Redesigning a two-helix minibinder against a bacterial phosphoesterase

The target is a phosphoesterase from Bacteria, and the site of interest is built from loops. Acidic, basic and histidine side chains crowd together there, with asparagines, small greasy patches and exposed backbone between them. A binder must therefore place charge carefully, supply hydrogen bonds to polar groups that would otherwise lose water for nothing, and still find flat or oily surface to rest on. The binder here is a minibinder of 65 residues that meets the site with two helices. Every structure and every binding outcome below is computed from models, and none has been tested by experiment.

Target sequence: MVKLGIISDTHLNRVTDEFSNTIKNIFREVDLIIHAGDMTSLFVYDYLSNWNISAVRGNMDDLDLQNILPEKRIEEIEGRRIGIIHGRGSPYGLGNLVFNEFQDVDIIIFGHSHIPFYEKKGKVEMFNPGSYKGLSGQSGTVGIIEIDDSLRFEHIQVR
Starting binder sequence: MSDEERDLLINIRKFLAFLERSSAKAARGELRSREAMEEFLRELWQYGQRVIDAQRDVEAARRRQ

The two are predicted to dock like this:
């Protein structure tokens, strides 16, 4: 069984004590962190690199980070193909947009909308962890994906 | 200057840079489609929200002093 920590849209210029404590507690036993973009600082990326990490760039990422991260990525884990992309445009139709970015994947992980989301589209599991910070007046979210003979998806509220 | 005040200045600078880029796109006619306008409005809201949140953090930090 492989456990993935899924996070997106952190929008941090620095690693705060709140952020580091959240990662250490919620992602304590994950095998890989996947960041779906809008980090936005290289400092945050460097901190998350204390874990195994797979990340893509988002539209608001700082330029230095955009220069080192790819727009999209495919990971192969336990025989599953995982497409990772931030996304673009309005939340309306975002699921279809990111679905059309990949072929022959089992899971698509995306961000951008700040909306926690899960849907099975055909054979593909579509997952957005939501925004770490949340929208005004709402708690943020992250995700956990467990991979063995089956796939399990969970959203976890963060403060 | 506090970390919160530095974050606010960074987010303001990013917002102003976004507005400058968007003005250039508008001048080139690149914001005419519905999709382009919706993307612009989404980003406008995101950058604005980051500034508003950073200002709230500054105010909260000042109250703790």
């Amino acid at each position: 069984m492989v456990k993935l920590g899924i996070i997106s849209d952190t929008h941090l210029n620095r690693v705060t004590d709140e952020f580091s404590n959240t990662i250490k507690n919620i992602f304590r036993e994950v095998d890989l962190i996947i960041h779906a973009g809008d980090m936005t600082s290289l400092f945050v990326y460097d901190y998350l690199s204390n874990w195994n990490i797979s990340a893509v760039r988002g539209n608001m990422d700082d330029l230095d980070l955009q220069n080192i991260l790819p727009e999209k990525r495919i990971e192969e884990i336990e025989g599953r193909r995982i497409g990772i992309i931030h996304g673009r445009g309005s939340p309306y139709g975002l699921g279809n947009l990111v679905f059309n970015e990949f072929q022959d994947v089992d899971i698509i992980i995306f961000g951008h909308s700040h909306i926690p989301f899960y849907e099975k589209k055909g054979k593909v599991e579509m997952f957005n962890p939501g925004s770490y910070k949340g929208l005004s007046g709402q708690s943020g979210t992250v995700g956990i994906i467990e991979i063995d003979d089956s796939l399990r998806f969970e959203h976890i509220q963060v403060r | 200057m506090s970390d919160e005040e530095r974050d606010l200045l960074i987010n303001i600078r990013k917002f102003l840079a976004f507005l400058e880029r968007s003005s250039a796109k508008a001048a080139r006619g690149e914001l005419r489609s519905r999709e382009a306008m919706e993307e612009f409005l989404r980003e406008l809201w995101q950058y604005g929200q980051r500034v508003i949140d950073a200002q709230r953090d500054v105010e909260a930090a000042r109250r703790r002093q």

In the starting model, helix 1 of the binder sets Asp7 in a salt bridge with the target's Arg14, Ile10 against the target's Asn13, and Lys14 among the target's Asn13, Thr40 and Asp62. Helix 2 brings Arg42 to the target's Pro91, His112 and Ser113, Glu43 to Asn59, Trp45 to Leu135, Gln46 to Met60 and His114, Tyr47 to Met60, and Arg50 to His11. This design is the first parent. Each candidate is compared with the current parent and replaces it only if predicted to bind better.

Computed for D7F/E43D, one mutation in each helix: far weaker predicted binding to the target. The parent stays. In it, Asp7 pairs with the target's Arg14 and Glu43 hydrogen-bonds to the target's Asn59. The candidate's modelled pose is too uncertain to read new contacts from. Phenylalanine has no charge to offer Arg14, which may be part of the loss, but the two mutations are not separated.

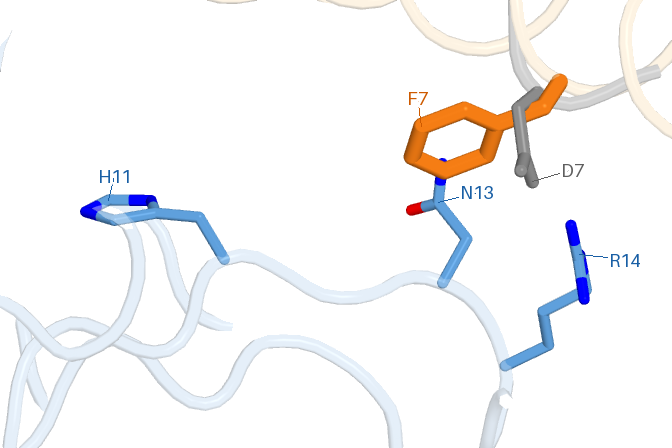
D7F in helix 1, laid onto the parent's pose, with the old side chain gray, the new one orange and the target's His11, Asn13 and Arg14 blue. Throughout, dashed lines are the polar contacts of just the one model drawn; only those that persist from model to model count as bonds in the text.

With E4R/Q46V installed, the binder is predicted to prove far inferior, so the parent is kept. Glu4, in helix 1, only grazes the target's Arg14, while Gln46, in helix 2, lies against Met60 and hydrogen-bonds to His114. No new contacts can be trusted in this model. Valine's side chain cannot hydrogen-bond, so the link to His114 is probably lost, though E4R may matter as much.

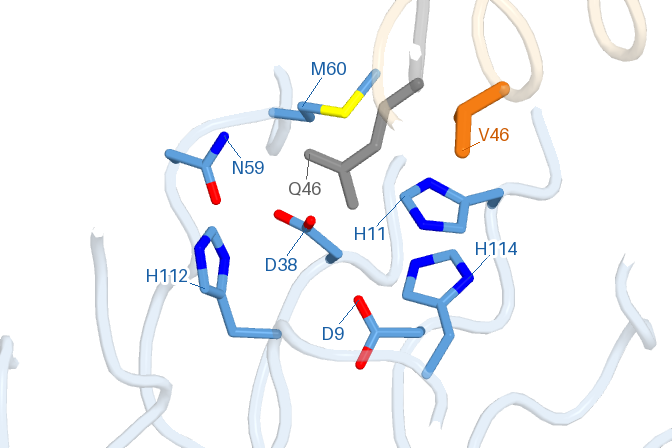
Q46V in helix 2, near the target's Asp9, His11, Asp38, Asn59, Met60, His112 and His114.

In this model, D7S/E39K appears to leave the binder far worse at binding the target, and the parent is unchanged. Asp7 is again the residue paired with the target's Arg14; Glu39, in helix 2, makes only light contact with Gly89. The new pose is unreliable. Serine is polar but uncharged, so it cannot rebuild the salt bridge, a likely contributor that this pairing of mutations cannot isolate.

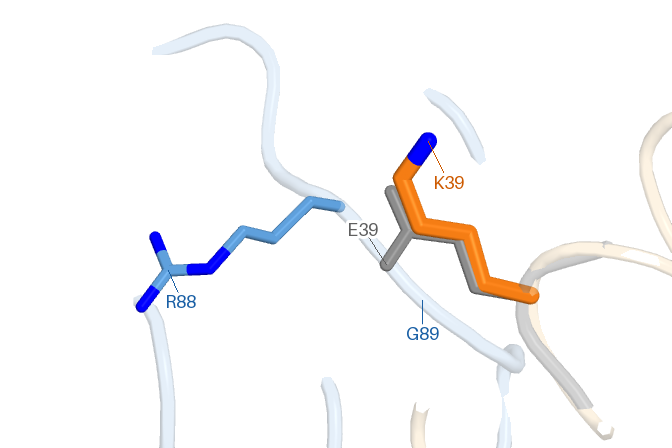
E39K in helix 2, laid onto the parent's pose, near the target's Arg88 and Gly89.

If K14R/E38D goes ahead, the parent is expected to remain the better binder of the target, and it is retained. Lys14, in helix 1, hydrogen-bonds to the target's Asn13 and Thr40 and forms a salt bridge with Asp62; Glu38, in helix 2, just brushes Ser90. The candidate's contacts cannot be read with confidence. Arginine keeps the positive charge, so its greater bulk may be the difficulty, but E38D changes at the same time.

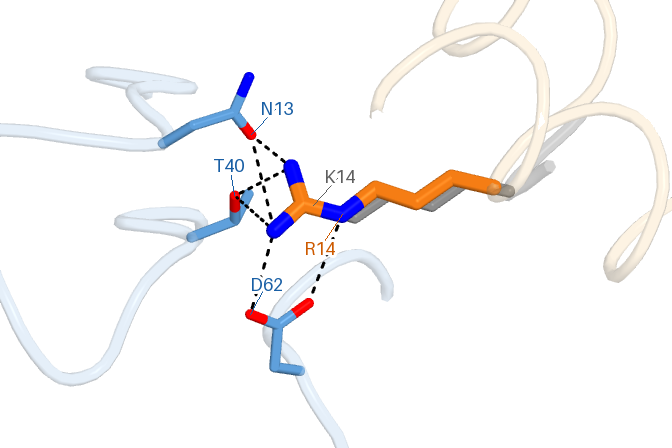
K14R in helix 1, near the target's Asn13, Thr40 and Asp62.

Computed for Y47W, a single mutation in helix 2: roughly unaltered predicted binding to the target. The parent is kept. Tyr47 rests on the target's Met60, and Trp47 does the same. Elsewhere, the binder's Arg50 gains hydrogen bonds to Asn13 and Thr40 while Lys14 loses its bond to Thr40. One large aromatic ring replaces another, which plausibly explains the small effect.

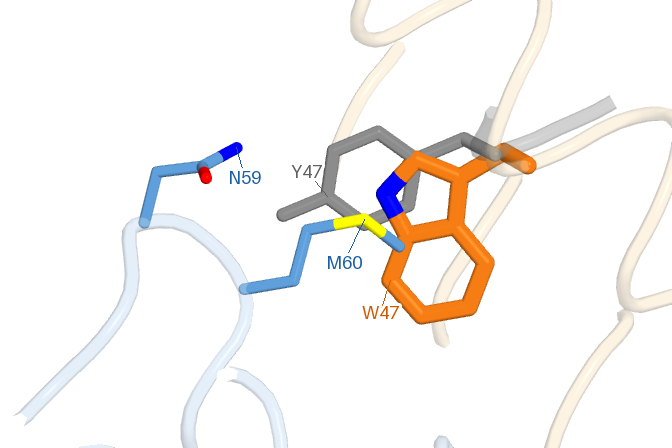
Y47W in helix 2, near the target's Asn59 and Met60.

With R56N installed, the binder is predicted to prove about equivalent, and the parent stays. Arg56, in helix 2, has only slight contact with the target's Ser136, and Asn56 has no lasting contact at all. The likely reason is that there was little interaction to lose.

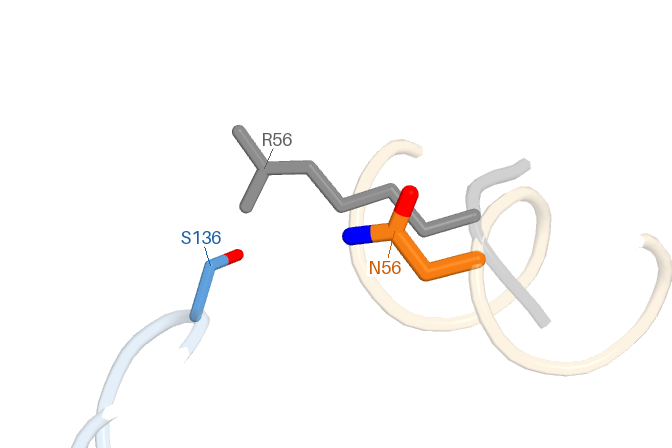
R56N in helix 2, near the target's Ser136.

In this model, I10M/N11S/E43Q appears to leave the binder far worse at binding the target, so it is set aside. In the parent, Ile10 packs against the target's Asn13, Asn11 lightly touches that same residue, and Glu43 hydrogen-bonds to Asn59. The new pose is not dependable. Glutamine can still hydrogen-bond but has lost glutamate's charge, which may hurt; with three mutations at once, none can be singled out.

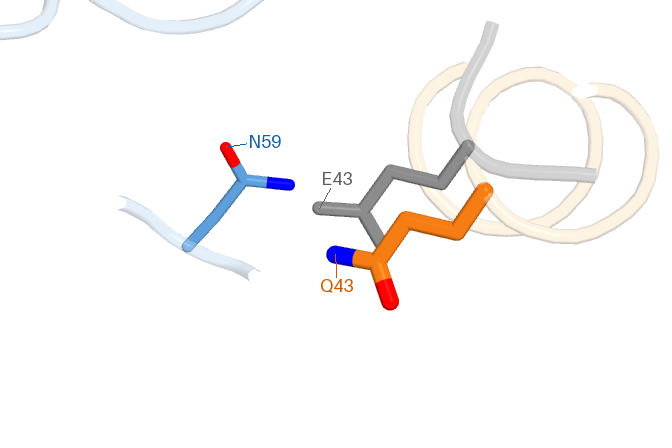
E43Q in helix 2, near the target's Asn59.

If I10Y/N11T/Q49S goes ahead, the parent is predicted to be the better binder of the target, and it remains in place. Here the pose is readable. Tyr10 reaches the target's Asn13 and Asp62 and hydrogen-bonds to Asp62, Thr11 hydrogen-bonds to Asn13, and Ser49 moves from the Ser136 side to Leu135. The contacts look richer, not poorer, so they do not explain the result.

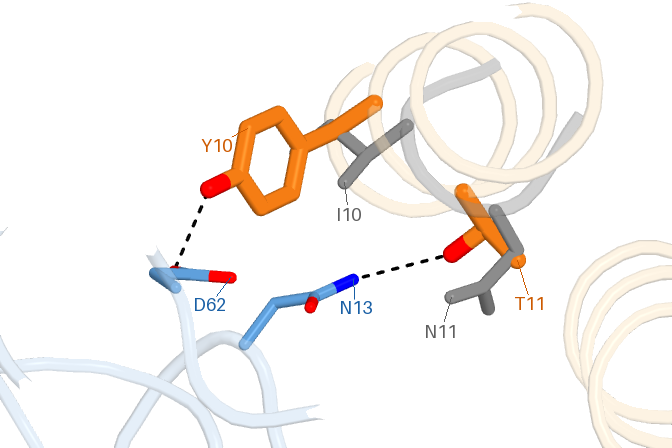
I10Y and N11T in helix 1, near the target's Asn13 and Asp62.

Computed for Q46E, a single mutation in helix 2: far tighter predicted binding to the target. This candidate becomes the parent. Gln46 rested on the target's Met60 and hydrogen-bonded to His114. Glu46 keeps Met60 and hydrogen-bonds to Asn59 instead, but its negative charge lies close to Asp9 and Asp38. That proximity should be a cost, so the listed contacts do not account for so large a gain.

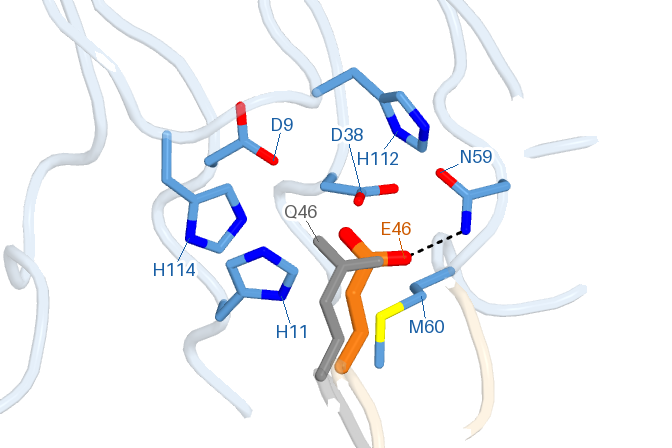
Q46E in helix 2, near the target's Asp9, His11, Asp38, Asn59, Met60, His112 and His114.

With N11E/E46D installed, the binder is predicted to prove far inferior, and the Q46E parent is retained. Glu11, in helix 1, keeps the hydrogen bond that Asn11 makes to the target's Asn13. Asp46 still touches Met60 but no longer bonds to Asn59. Aspartate has the same charge on a shorter side chain, so lost reach is a plausible cause, although N11E could also contribute.

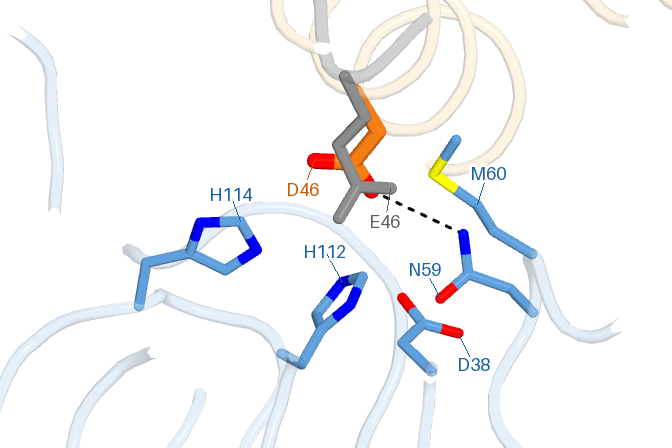
E46D in helix 2, near the target's Asp38, Asn59, Met60, His112 and His114.

In this model, D3P/R42W appears to leave the binder better at binding the target, and both mutations are carried forward. Pro3, in helix 1, lies against the target's Arg14 as Asp3 did. In helix 2, Arg42 touched Gly89 and His112; Trp42 spreads over Ser90, Pro91, His112 and Ser113, and its side chain still hydrogen-bonds to the backbone of His112. Glu46 also gains a bond to His114. The broad aromatic surface probably helps, but D3P is not tested apart from it.

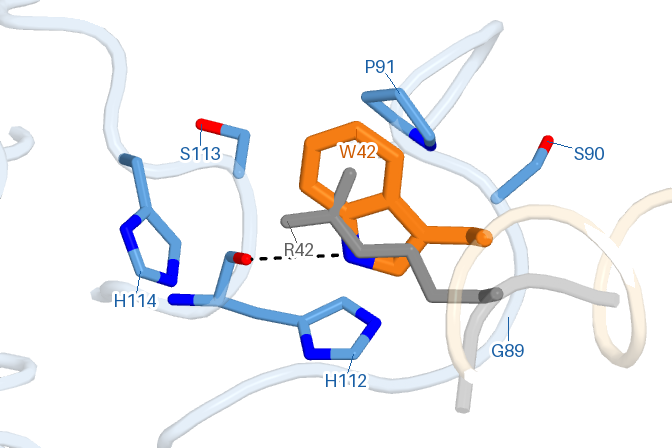
R42W in helix 2, near the target's Gly89, Ser90, Pro91, His112, Ser113 and His114.

If W45F/E46Q goes ahead, the parent is expected to be about matched as a binder of the target, and it is kept. Phe45 makes a lighter contact with the target's Leu135 than Trp45 did. Gln46 holds Met60 and His114 but gives up Asn59, while Trp42 picks up contact with His114. Removing the charge near Asp9 and Asp38 may offset the lost bond, though the paired mutations leave this open.

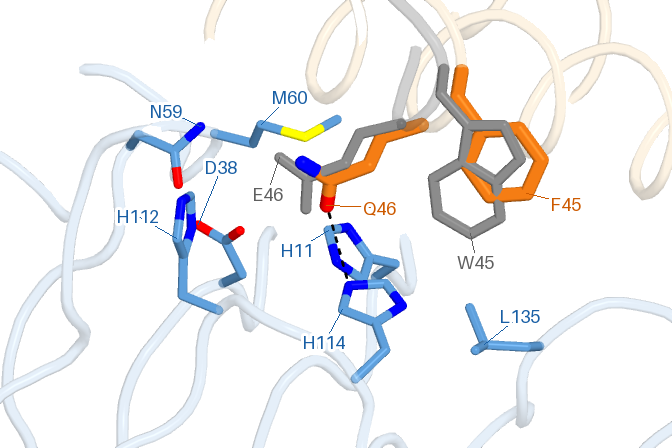
W45F and E46Q in helix 2, near the target's His11, Asp38, Asn59, Met60, His112, His114 and Leu135.

Computed for E38A/W45F/R50D, all in helix 2: tighter predicted binding to the target. All three mutations enter the new parent. Ala38 grazes Ser90 as Glu38 did, and Phe45 packs on Leu135 as Trp45 did. Arg50 sat against His11 with its positive charge near the target's Lys133; Asp50 keeps His11, adds a hydrogen bond to it, and forms a salt bridge with Lys133. Asp53 pairs with Lys133 too, and Gln49 now rests on Ser136. Swapping repulsion for attraction at Lys133 is a sensible explanation, but not an isolated one.

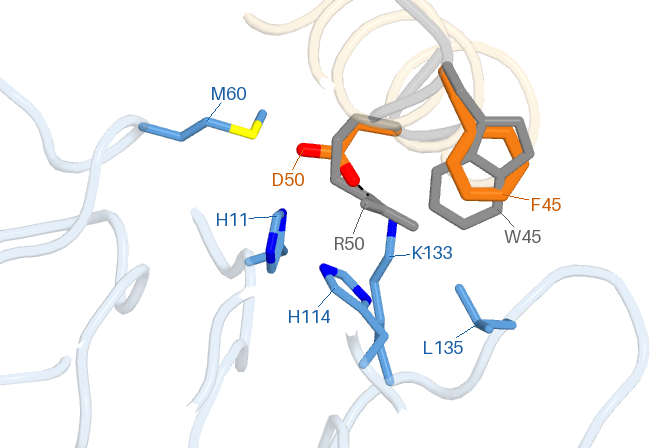
W45F and R50D in helix 2, near the target's His11, Met60, His114, Lys133 and Leu135.

With F45L installed, the binder is predicted to prove about equivalent, so the parent stays. Phe45 packs on the target's Leu135, whereas Leu45 holds no steady contact. The model also loses the salt bridges from Asp50 and Asp53 to Lys133 and the contact between Gln49 and Ser136. Losses this broad would suggest weaker binding, so the contacts do not explain the result.

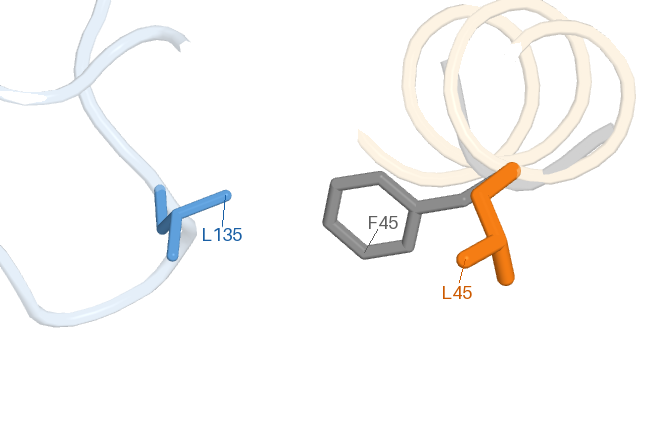
F45L in helix 2, near the target's Leu135.

In this model, D7Q/E43D/Y47M appears to leave the binder far worse at binding the target, and the parent is unchanged. Asp43 keeps the hydrogen bond to Asn59, and Met47 still covers Met60. Gln7, however, shifts to Asn13, and the salt bridges that both Asp7 and Glu4 made with the target's Arg14 disappear. Loss of charge pairing at Arg14 is the likeliest reason, with the other two mutations not excluded.

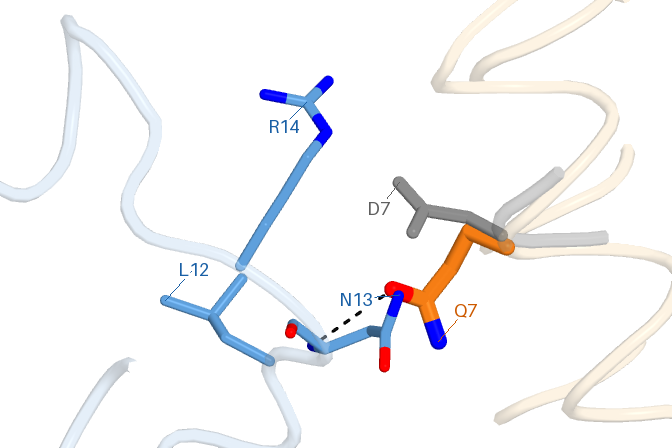
D7Q in helix 1, near the target's Leu12, Asn13 and Arg14.

If E46T goes ahead, the parent is predicted to be about matched as a binder of the target, and it is retained. Glu46 touches Met60 and hydrogen-bonds to Asn59 and His114; Thr46 only skims Met60 and His114. The salt bridges to Lys133 also vanish from the model. Relief from the charge near Asp9 and Asp38 may compensate.

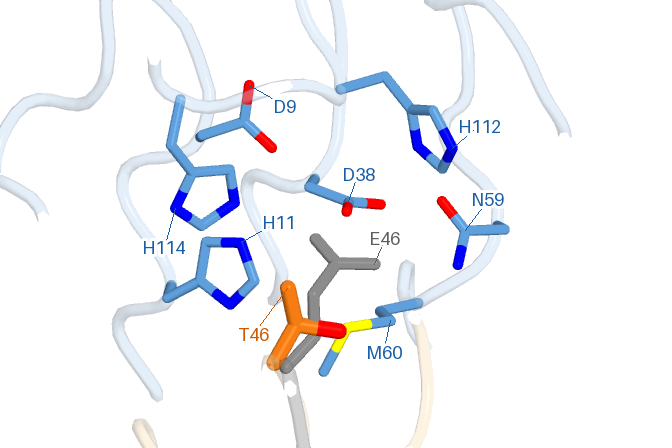
E46T in helix 2, near the target's Asp9, His11, Asp38, Asn59, Met60, His112 and His114.

Computed for D7L/Y47A: far weaker predicted binding to the target. The parent stays. Leu7 still lies on Arg14 but cannot form a salt bridge, and the contacts of Pro3 and Glu4 with Arg14 are lost as well. Ala47 scarcely reaches Met60, where Tyr47 packed. Missing charge at position 7 is a reasonable inference, but the trimmed side chain at 47 may share the blame.

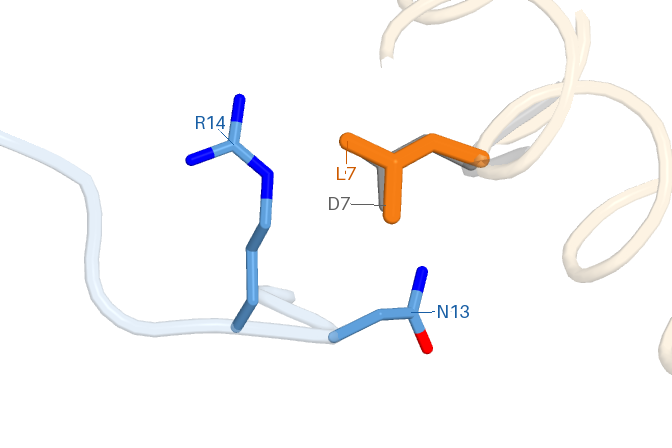
D7L in helix 1, near the target's Asn13 and Arg14.

The overall best is therefore the candidate that brought in E38A/W45F/R50D on top of Q46E and D3P/R42W. It is predicted to bind far better than the starting design.

Final binder sequence: MSPEERDLLINIRKFLAFLERSSAKAARGELRSREAMAEFLWELFEYGQDVIDAQRDVEAARRRQ

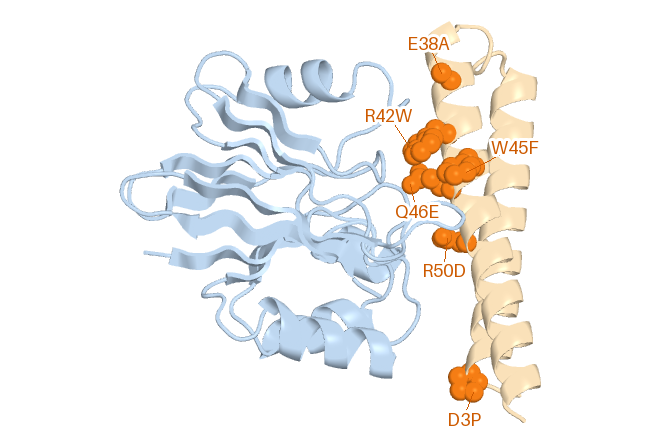
The whole final complex, with the target pale blue, the binder pale orange and the side chains that differ from the start shown as orange spheres.

What the predictions favor at this site begins with an acid at binder position 7, facing the target's Arg14. Phenylalanine, serine, glutamine and leucine there all accompany large predicted losses, though always alongside another mutation. Lysine at 14 suits Asn13, Thr40 and Asp62, and arginine is a doubtful substitute. Glutamate at 43 serves Asn59; its replacements appear only in losing combinations. Position 42 favors a broad aromatic over Pro91, His112 and Ser113, and position 50 an acid that can meet His11 and Lys133, both with the doubt that comes from grouped mutations. Position 47 accepts tyrosine or tryptophan on Met60, while cutting it to alanine looks risky.

Position 46 is subtler. Glutamate brings a large predicted gain over glutamine at first, yet later glutamine, tested with W45F, and threonine come out about level with it, so its value seems to depend on the surrounding design. Position 45 is tolerant, and position 56 matters little. The things to avoid are uncharged side chains opposite Arg14, positive charge beside Lys133, and the assumption that more modelled contacts always mean tighter binding.